# Mutations in a minibinder against a BrnT family toxin

The target was a bacterial BrnT family toxin: MTFEWDEKKNAINKKKHGISFEMAVRVFLDEKRVEKLDLEHSTLEEERINIIGRVSDMLVLFVVATDRKGNTRIISARRAEKDEEEEYYENYDAR

The starting minibinder had this sequence: QSPEEYLEIIVTEEQLARLRALFAREPELFVAPPRPVQRKGGEVYSVRINRAARREVLAALKQ

The two are predicted to dock like this:
């Protein structure tokens, strides 16, 4: 699995949300992460996936990525909202 | 169930109907029966599909 991103978007994301894309990719190390295929924004050539994953004891992220032929591109990352964090832990307990 | 085995999608009733022929041919593509969930604007369904099937499912819905 390889990761890529636009460095201008990374800089904007760090200023807006306090989260770097370098930090965001750590959600993919979380075996308990929730992944959802975004049907509305996906195409056959480029799938859009929303990920809720934990990167530390105190930090659960919501990450938007696209996947095109095995390359994962990070689009945005932020702290999970209350309902997203609740969804994460509901799946965590079910596993 | 781990993210390596399945992927969740949220579909409308119409989209679920399109998936039924695919599921009949390849019943291994989903992990559990579709589950209704509450959303703004009406009922939608949570469908857990085998991760390997994601492109087939997307193709079926995006025609």
């Amino acid at each position: 699995m390889t990761f890529e991103w636009d460095e201008k978007k990374n800089a904007i994301n760090k200023k807006k949300h306090g989260i770097s894309f370098e930090m965001a990719v750590r959600v993919f190390l979380d075996e308990k992460r929730v992944e959802k295929l975004d049907l509305e924004h996906s195409t056959l050539e480029e799938e859009r996936i929303n990920i809720i994953g934990r990167v530390s004891d105190m930090l659960v992220l919501f990450v938007v990525a696209t996947d095109r032929k095995g390359n994962t591109r990070i689009i945005s990352a932020r702290r999970a909202e209350k309902d997203e964090e609740e969804e994460y832990y509901e799946n965590y307990d079910a596993r | 169930q781990s993210p390596e085995e399945y992927l969740e999608i949220i579909v409308t009733e119409e989209q679920l109907a399109r998936l039924r022929a695919l599921f009949a041919r390849e019943p291994e593509l989903f992990v559990a029966p579709p589950r209704p969930v509450q959303r703004k604007g009406g009922e939608v369904y949570s469908v857990r599909i085998n991760r390997a099937a994601r492109r087939e499912v997307l193709a079926a819905l995006k025609q």

All structures and changes in binding described here came from computational predictions, not measurements.

## Arg51 to His and Arg55 to Lys

The first variant changed the binder's Arg51 to His and Arg55 to Lys, and predicted stability stayed about the same. In the binder's second helix, these arginines had formed salt bridges with target Glu35 and Glu47, respectively. His51 only grazed Glu35, while Lys55 hydrogen-bonded to the backbone of target Leu44. Neither bridge seemed essential, and the starting design remained the running best.

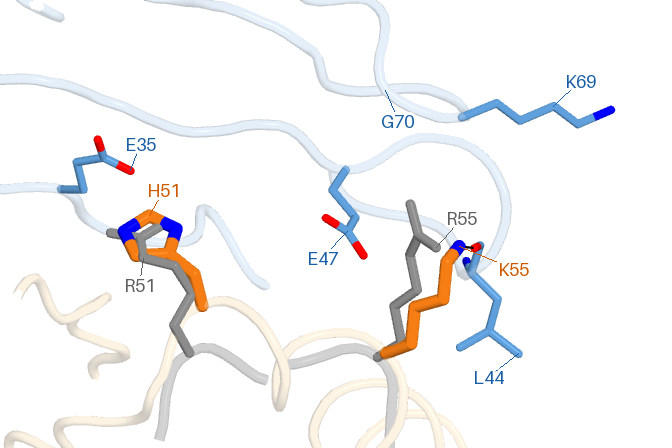
Arg51 to His and Arg55 to Lys, with old side chains gray, new ones orange, and target residues, including Glu35, Leu44 and Glu47, blue. Throughout, dashed lines are the polar contacts of just the one model drawn; the text counts only contacts that most of the models share.

## Arg54 to Pro

Mutating Arg54 to Pro, in the same helix, was expected neither to help nor to hurt. Salt bridges to target Glu47 and Asp67 gave way to a proline resting against Leu37 and Glu47. Binder Leu58 also reached target Leu37, while binder Pro3 and Leu7 lost contacts. Proline often strains a helix, but the new packing may have offset the costs. The running best kept Arg54.

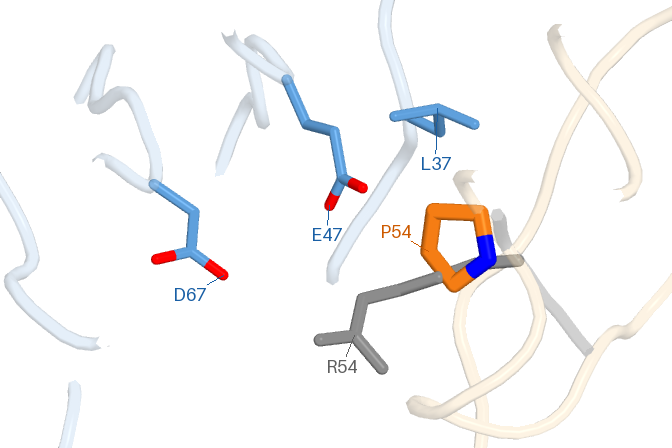
Arg54 to Pro beside target Leu37, Glu47 and Asp67.

## Lys62 to Leu

Changing Lys62 to Leu, at the end of that helix, made little predicted difference. Lysine had hydrogen-bonded to the target backbone at Leu39, Glu40 and Ser42, whereas leucine lay against Leu39, Thr43 and Leu44. This looked like an even trade of polar contacts for nonpolar ones, and it was not carried forward.

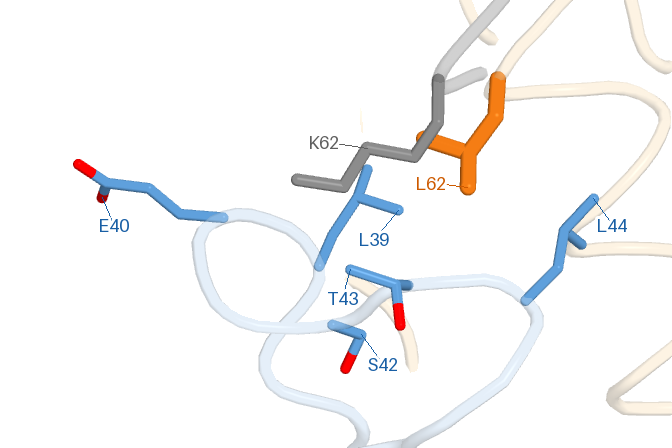
Lys62 to Leu with target Leu39, Glu40, Ser42, Thr43 and Leu44.

## Glu8 to His

In the binder's first strand, Glu8 to His left the modelled complex about as stable as before. Both residues made backbone hydrogen bonds with target Glu35 and Leu37, as paired strands do, and both touched target Lys36. Histidine removed a negative charge near target Glu87 and added contact with Val34 and Glu35. Perhaps balancing this, binder Arg48 and Arg54 lost their respective links to target Asn91 and Asp67. Glu8 stayed.

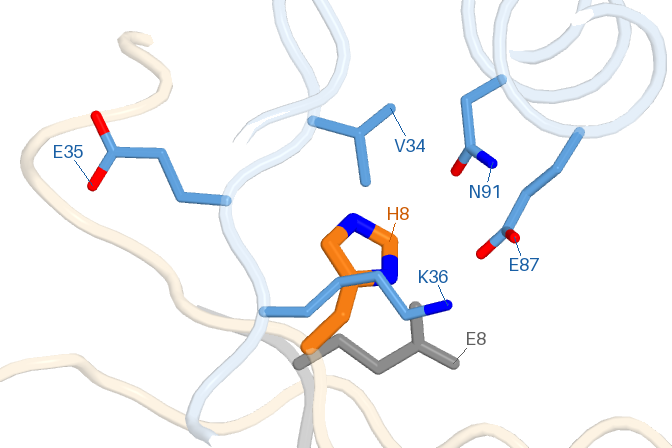
Glu8 to His near target Val34, Glu35, Lys36 and Glu87.

## Leu58 to Tyr

The mutation of Leu58 to Tyr was predicted to destabilize the complex. From the second helix, leucine had nestled against the target loop of Ser42, Thr43 and Leu44. The variant could not be placed reliably on the target, so its contacts offered no explanation. A bulky aromatic ring may simply have fitted poorly there, and the leucine was retained.

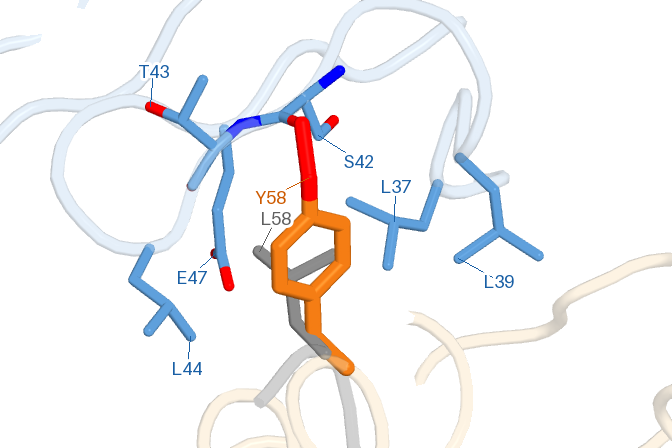
Leu58 to Tyr with target Leu37, Leu39 and the Ser42 to Leu44 loop.

## Pro3 to Gln

Pro3 to Gln, in the binder's opening loop, came out as neutral in the prediction. Proline had leaned on target Glu31 and Arg33, while glutamine only brushed Glu31, Lys32 and Arg95. The proline's contacts apparently contributed little, and the running best did not change.

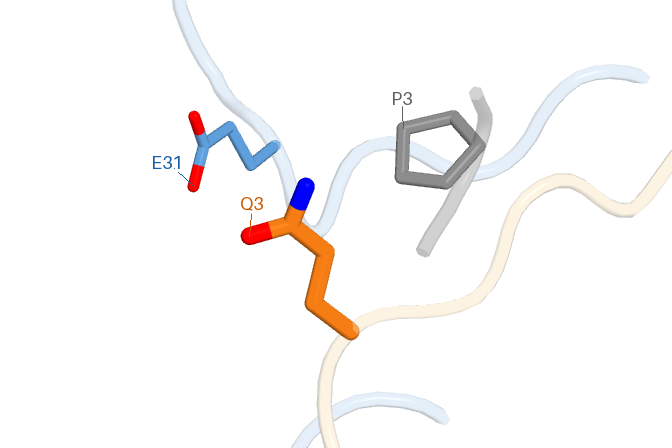
Pro3 to Gln near target Glu31, with the old binder laid onto the new pose.

## Glu8 to Asp

Shortening Glu8 to Asp was predicted to stabilize the complex. Aspartate preserved the backbone pairing with target Glu35 and Leu37 and the contact with Lys36, but its charge no longer sat close to target Glu87. Among other shifts, binder Glu4 gained a salt bridge to target Arg33 and binder Ile10 met Lys36, while binder Arg54 lost its bridge to Asp67.

Reduced repulsion was probably only part of the explanation, since histidine had also removed that charge without benefit. A shorter acid may have avoided Glu87 while still suiting the positive Lys36. This variant became the running best.

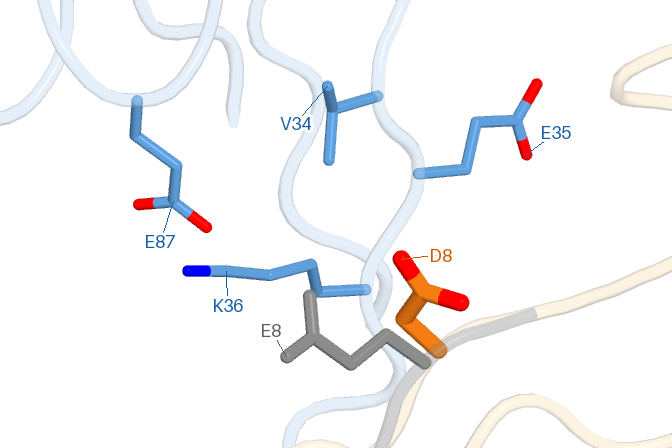
Glu8 to Asp alongside target Val34, Glu35, Lys36 and Glu87.

## Leu61 to Arg

Leu61 to Arg, late in the second helix, was expected to hurt badly. Leucine had made a hydrophobic contact with target Leu39. Arginine still touched that residue and added hydrogen bonds to the backbone of target Leu39 and Ser42, but the binder shifted. Its Leu7 lost target Ile49, and its Ile9 and Lys62 lost links to Leu39. Accommodating a long, charged side chain seemed to cost more than the new bonds returned, so Leu61 stayed.

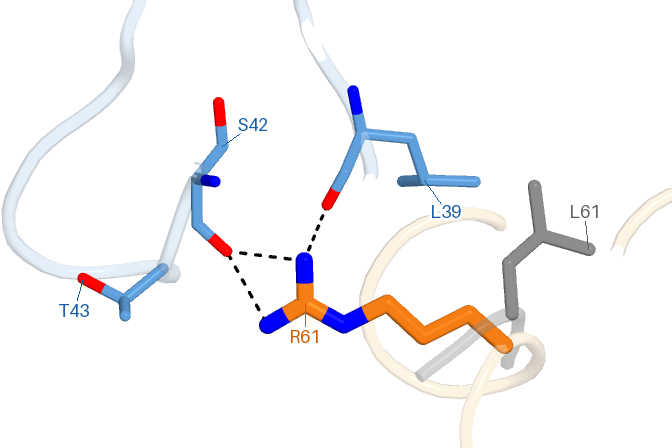
Leu61 to Arg next to target Leu39, Ser42 and Thr43.

## Leu7 to Glu

Changing Leu7 to Glu was predicted to destabilize the complex severely. In the running best, this first-strand leucine sat against target Glu35 and Ile49. No dependable arrangement emerged for the variant, leaving the cause uncertain. A carboxylate would plausibly be unwelcome between another acid and a hydrophobic side chain. The mutation was dropped.

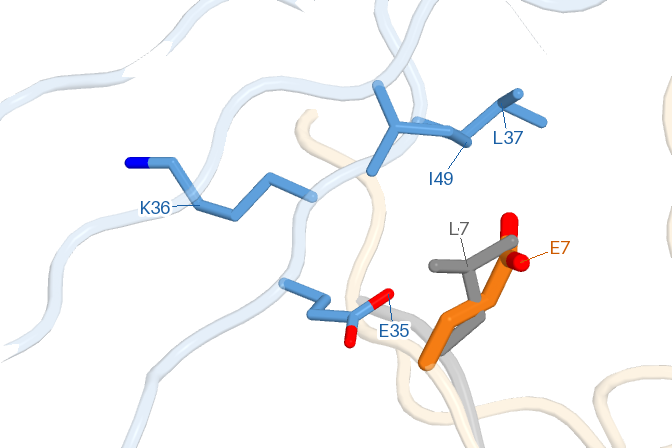
Leu7 to Glu near target Glu35, Lys36, Leu37 and Ile49, with the variant laid onto the earlier design's pose.

## Ile10 to Ala

Trimming Ile10 to Ala had no appreciable effect on computed stability. Isoleucine, further along the first strand, had touched target Lys36, whereas alanine found no lasting partner. Elsewhere, gains included a salt bridge from binder Arg55 to target Glu47. Hydrophobic bulk at position 10 appeared dispensable, though the running best was unchanged.

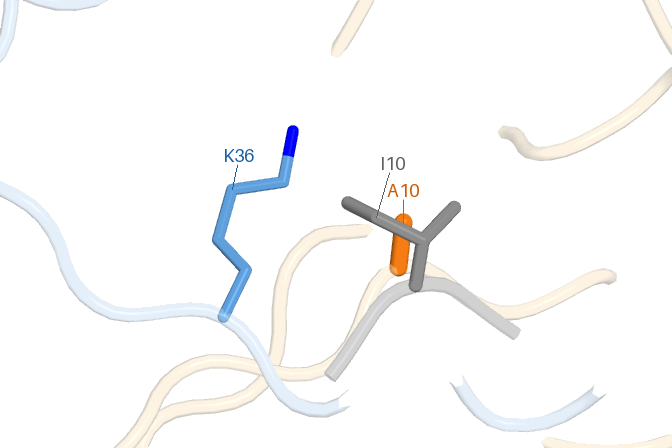
Ile10 to Ala beside target Lys36.

## Lys40 to His

With Lys40 to His, the predicted complex was neither stronger nor weaker. Neither residue in this binder loop held a consistent contact with the target, which fitted the outcome. The lysine remained.

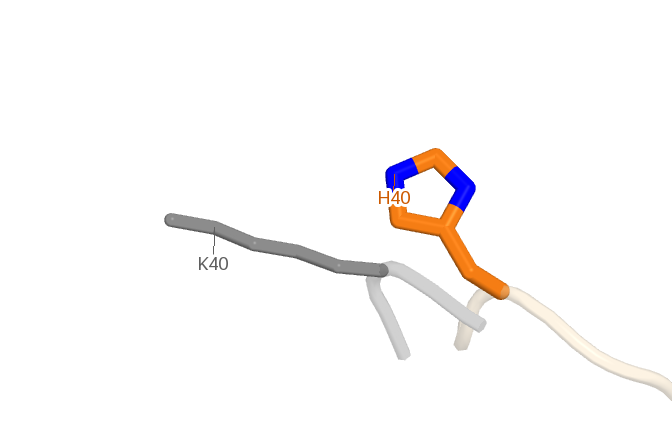
Lys40 to His, with the old binder laid onto the new pose and no target residue near enough to draw.

## Asp8 to Trp and Gln15 to Phe

Together, Asp8 to Trp and Gln15 to Phe were expected to hurt. Tryptophan kept the strand pairing and the contact with target Lys36, and also reached target Asn91. In the first helix, Phe15 settled against target Leu39, which glutamine had only skimmed. However, binder Glu4, Leu7 and Arg48 lost their respective contacts with target Arg33, Ile49 and Asn91. The added bulk may have disturbed the fit, but neither mutation could be blamed alone, and neither was kept.

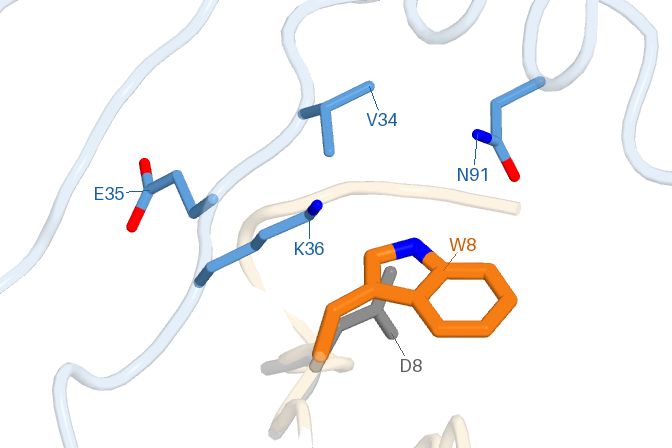
Asp8 to Trp with target Val34, Glu35, Lys36 and Asn91.

## Gln15 to Met and Leu61 to Val

Combining Gln15 to Met with Leu61 to Val was predicted to destabilize the complex. The direct contacts did not explain why: position 15 still only grazed target Leu39, and position 61 still rested on it. Packing was reshuffled elsewhere, with binder Leu7 again losing target Ile49. Valine is shorter than leucine and less suited to helices, but its effect was not isolated. Both mutations were set aside.

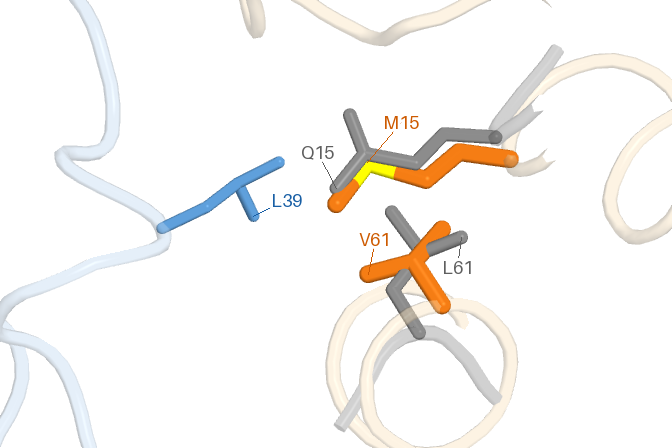
Gln15 to Met and Leu61 to Val around target Leu39.

## Tyr6 to Glu and Arg54 to Asn

The pairing of Tyr6 to Glu with Arg54 to Asn was expected to hurt greatly. Tyrosine in the first strand had hydrogen-bonded to target Arg95, while glutamate made only glancing contact with target Arg95 and Glu35. Asn54 replaced the salt bridge to target Glu47 with a hydrogen bond. The earlier tolerance of proline at 54 cast suspicion on the new acid at 6, without establishing it as the cause. The running best stood.

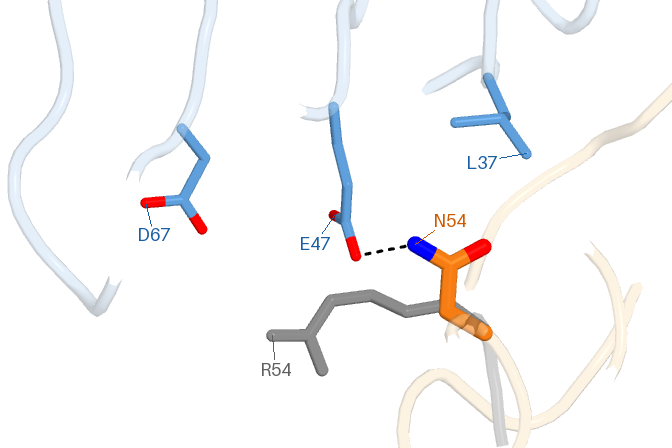
Arg54 to Asn near target Leu37, Glu47 and Asp67.

## Ile10 to Asp

Mutating Ile10 to Asp was expected to help. A simple contact with target Lys36 became a salt bridge, although the aspartate also lay near the negative target Glu87. Binder Lys40 and Arg54 gained bridges to target Glu81 and Asp67, respectively, and binder Ile9 regained target Leu37. Because alanine had been neutral here, the benefit probably came from the charge rather than from removing bulk. This variant, carrying Asp8 and Asp10, became the running best.

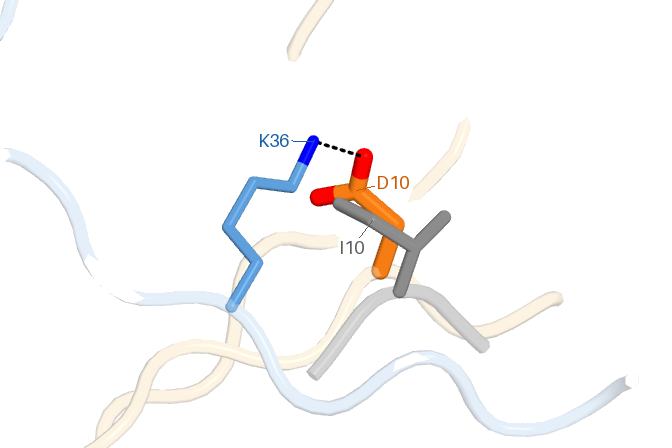
Ile10 to Asp beside target Lys36.

## Ile9 to Phe and Arg54 to Tyr

Ile9 to Phe with Arg54 to Tyr was predicted to destabilize the complex sharply. In the first strand, phenylalanine kept isoleucine's contact with target Leu37 and added Leu39. Tyr54 gave up the bridges to target Glu47 and Asp67, instead lying against Leu37, Thr43 and Glu47 and bonding to the Thr43 backbone. Meanwhile, binder Leu7 lost both target Glu35 and Ile49. Two rings near Leu37 may have crowded the interface, though their separate effects were unknown. Neither went forward.

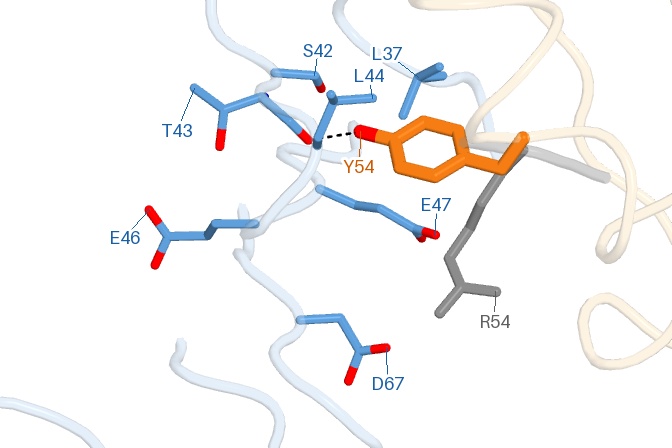
Arg54 to Tyr among target residues including Leu37, Thr43, Glu47 and Asp67.

## Leu7 to Arg and Arg48 to Gln

For Leu7 to Arg with Arg48 to Gln, the prediction was a large destabilization. Arg7 stayed against target Ile49 and formed salt bridges with Glu35, Glu47 and Asp67, but binder Arg54 and Arg55 lost their bridges to Asp67 and Glu47, respectively. In the third strand, Gln48 lacked arginine's hydrogen bond to target Asn91. Arg7 may have competed for acids that already had partners, though the loss at 48 could also have mattered. Both mutations were discarded.

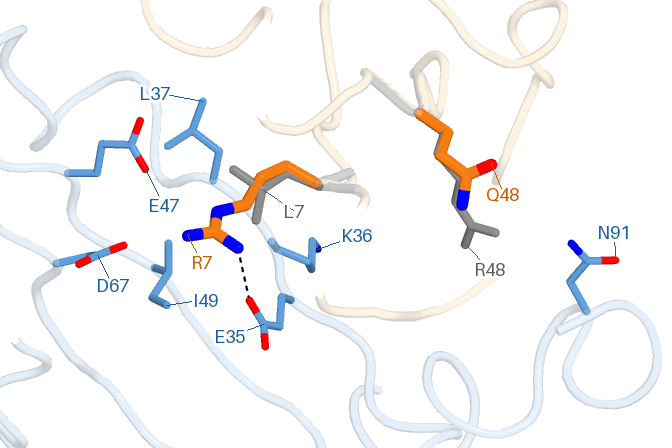
Leu7 to Arg and Arg48 to Gln with target residues including Glu35, Glu47, Ile49, Asp67 and Asn91.

## Leu29 to Ala and Phe30 to Gln

Changing Leu29 to Ala and Phe30 to Gln was predicted to stabilize the complex. These binder loop positions had no persistent contact with the target before or after. At the interface, binder Leu58 exchanged target Thr43 and Leu44 for Leu37 and Leu39. An indirect adjustment of the binder's fold was possible, but the contacts did not settle the cause or single out either mutation. Both joined the running best.

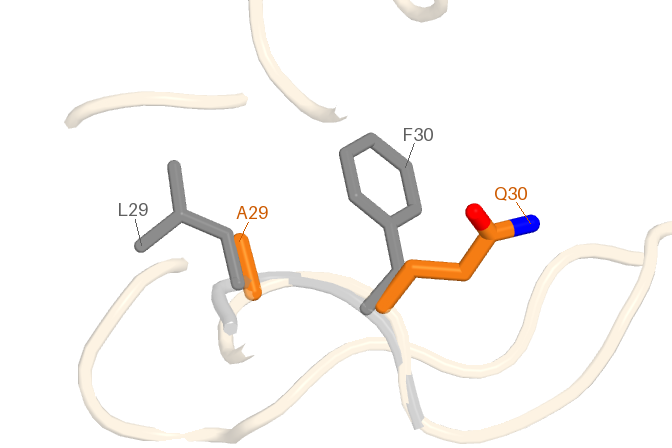
Leu29 to Ala and Phe30 to Gln, with no target residue close enough to show.

## The final design and what this target wants

The best design overall carried Glu8 to Asp, Ile10 to Asp, Leu29 to Ala and Phe30 to Gln: QSPEEYLDIDVTEEQLARLRALFAREPEAQVAPPRPVQRKGGEVYSVRINRAARREVLAALKQ

Its complex was predicted to be far more stable than that of the starting design, and its interface was modelled with confidence.

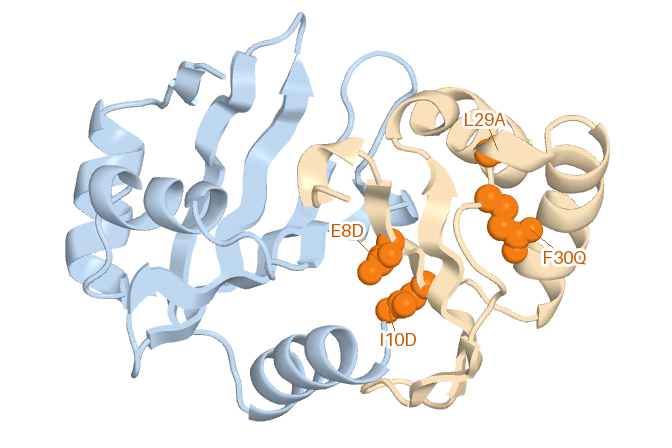
The whole final complex, with the target pale blue, the binder pale orange, and side chains that differ from the start as orange spheres.

The predictions favored a binder strand paired through position 8 with the backbone of target Glu35 and Leu37. Side chains along a strand alternate between faces, and here their chemistry alternated too. Binder Leu7 and Ile9 offered hydrophobic surface to target Ile49 and Leu37, while the short acids Asp8 and Asp10 occupied the other face, with Asp10 bridging to target Lys36.

In the binder's second helix, the predictions favored leucines at 58 and 61, both against target Leu39. Binder arginines at 51, 54 and 55 complemented target Glu35 and Glu47, though they tolerated some replacements, as did Pro3 and Lys62. Further polar links joined binder Arg39, Lys40 and Arg48 to target Glu87, Glu81 and Asn91, respectively. Away from the interface, alanine and glutamine at 29 and 30 were preferred as a pair.

The clearest things to avoid were glutamate at binder position 7, tyrosine at 58 and arginine at 61. Paired mutations also argued, less directly, against an acid at 6, arginine at 7, valine at 61 and large aromatic rings at 8, 9, 15 or 54. Overall, the predictions favored keeping the aliphatic contacts intact and adding charge beside them, where the target offered an opposite charge.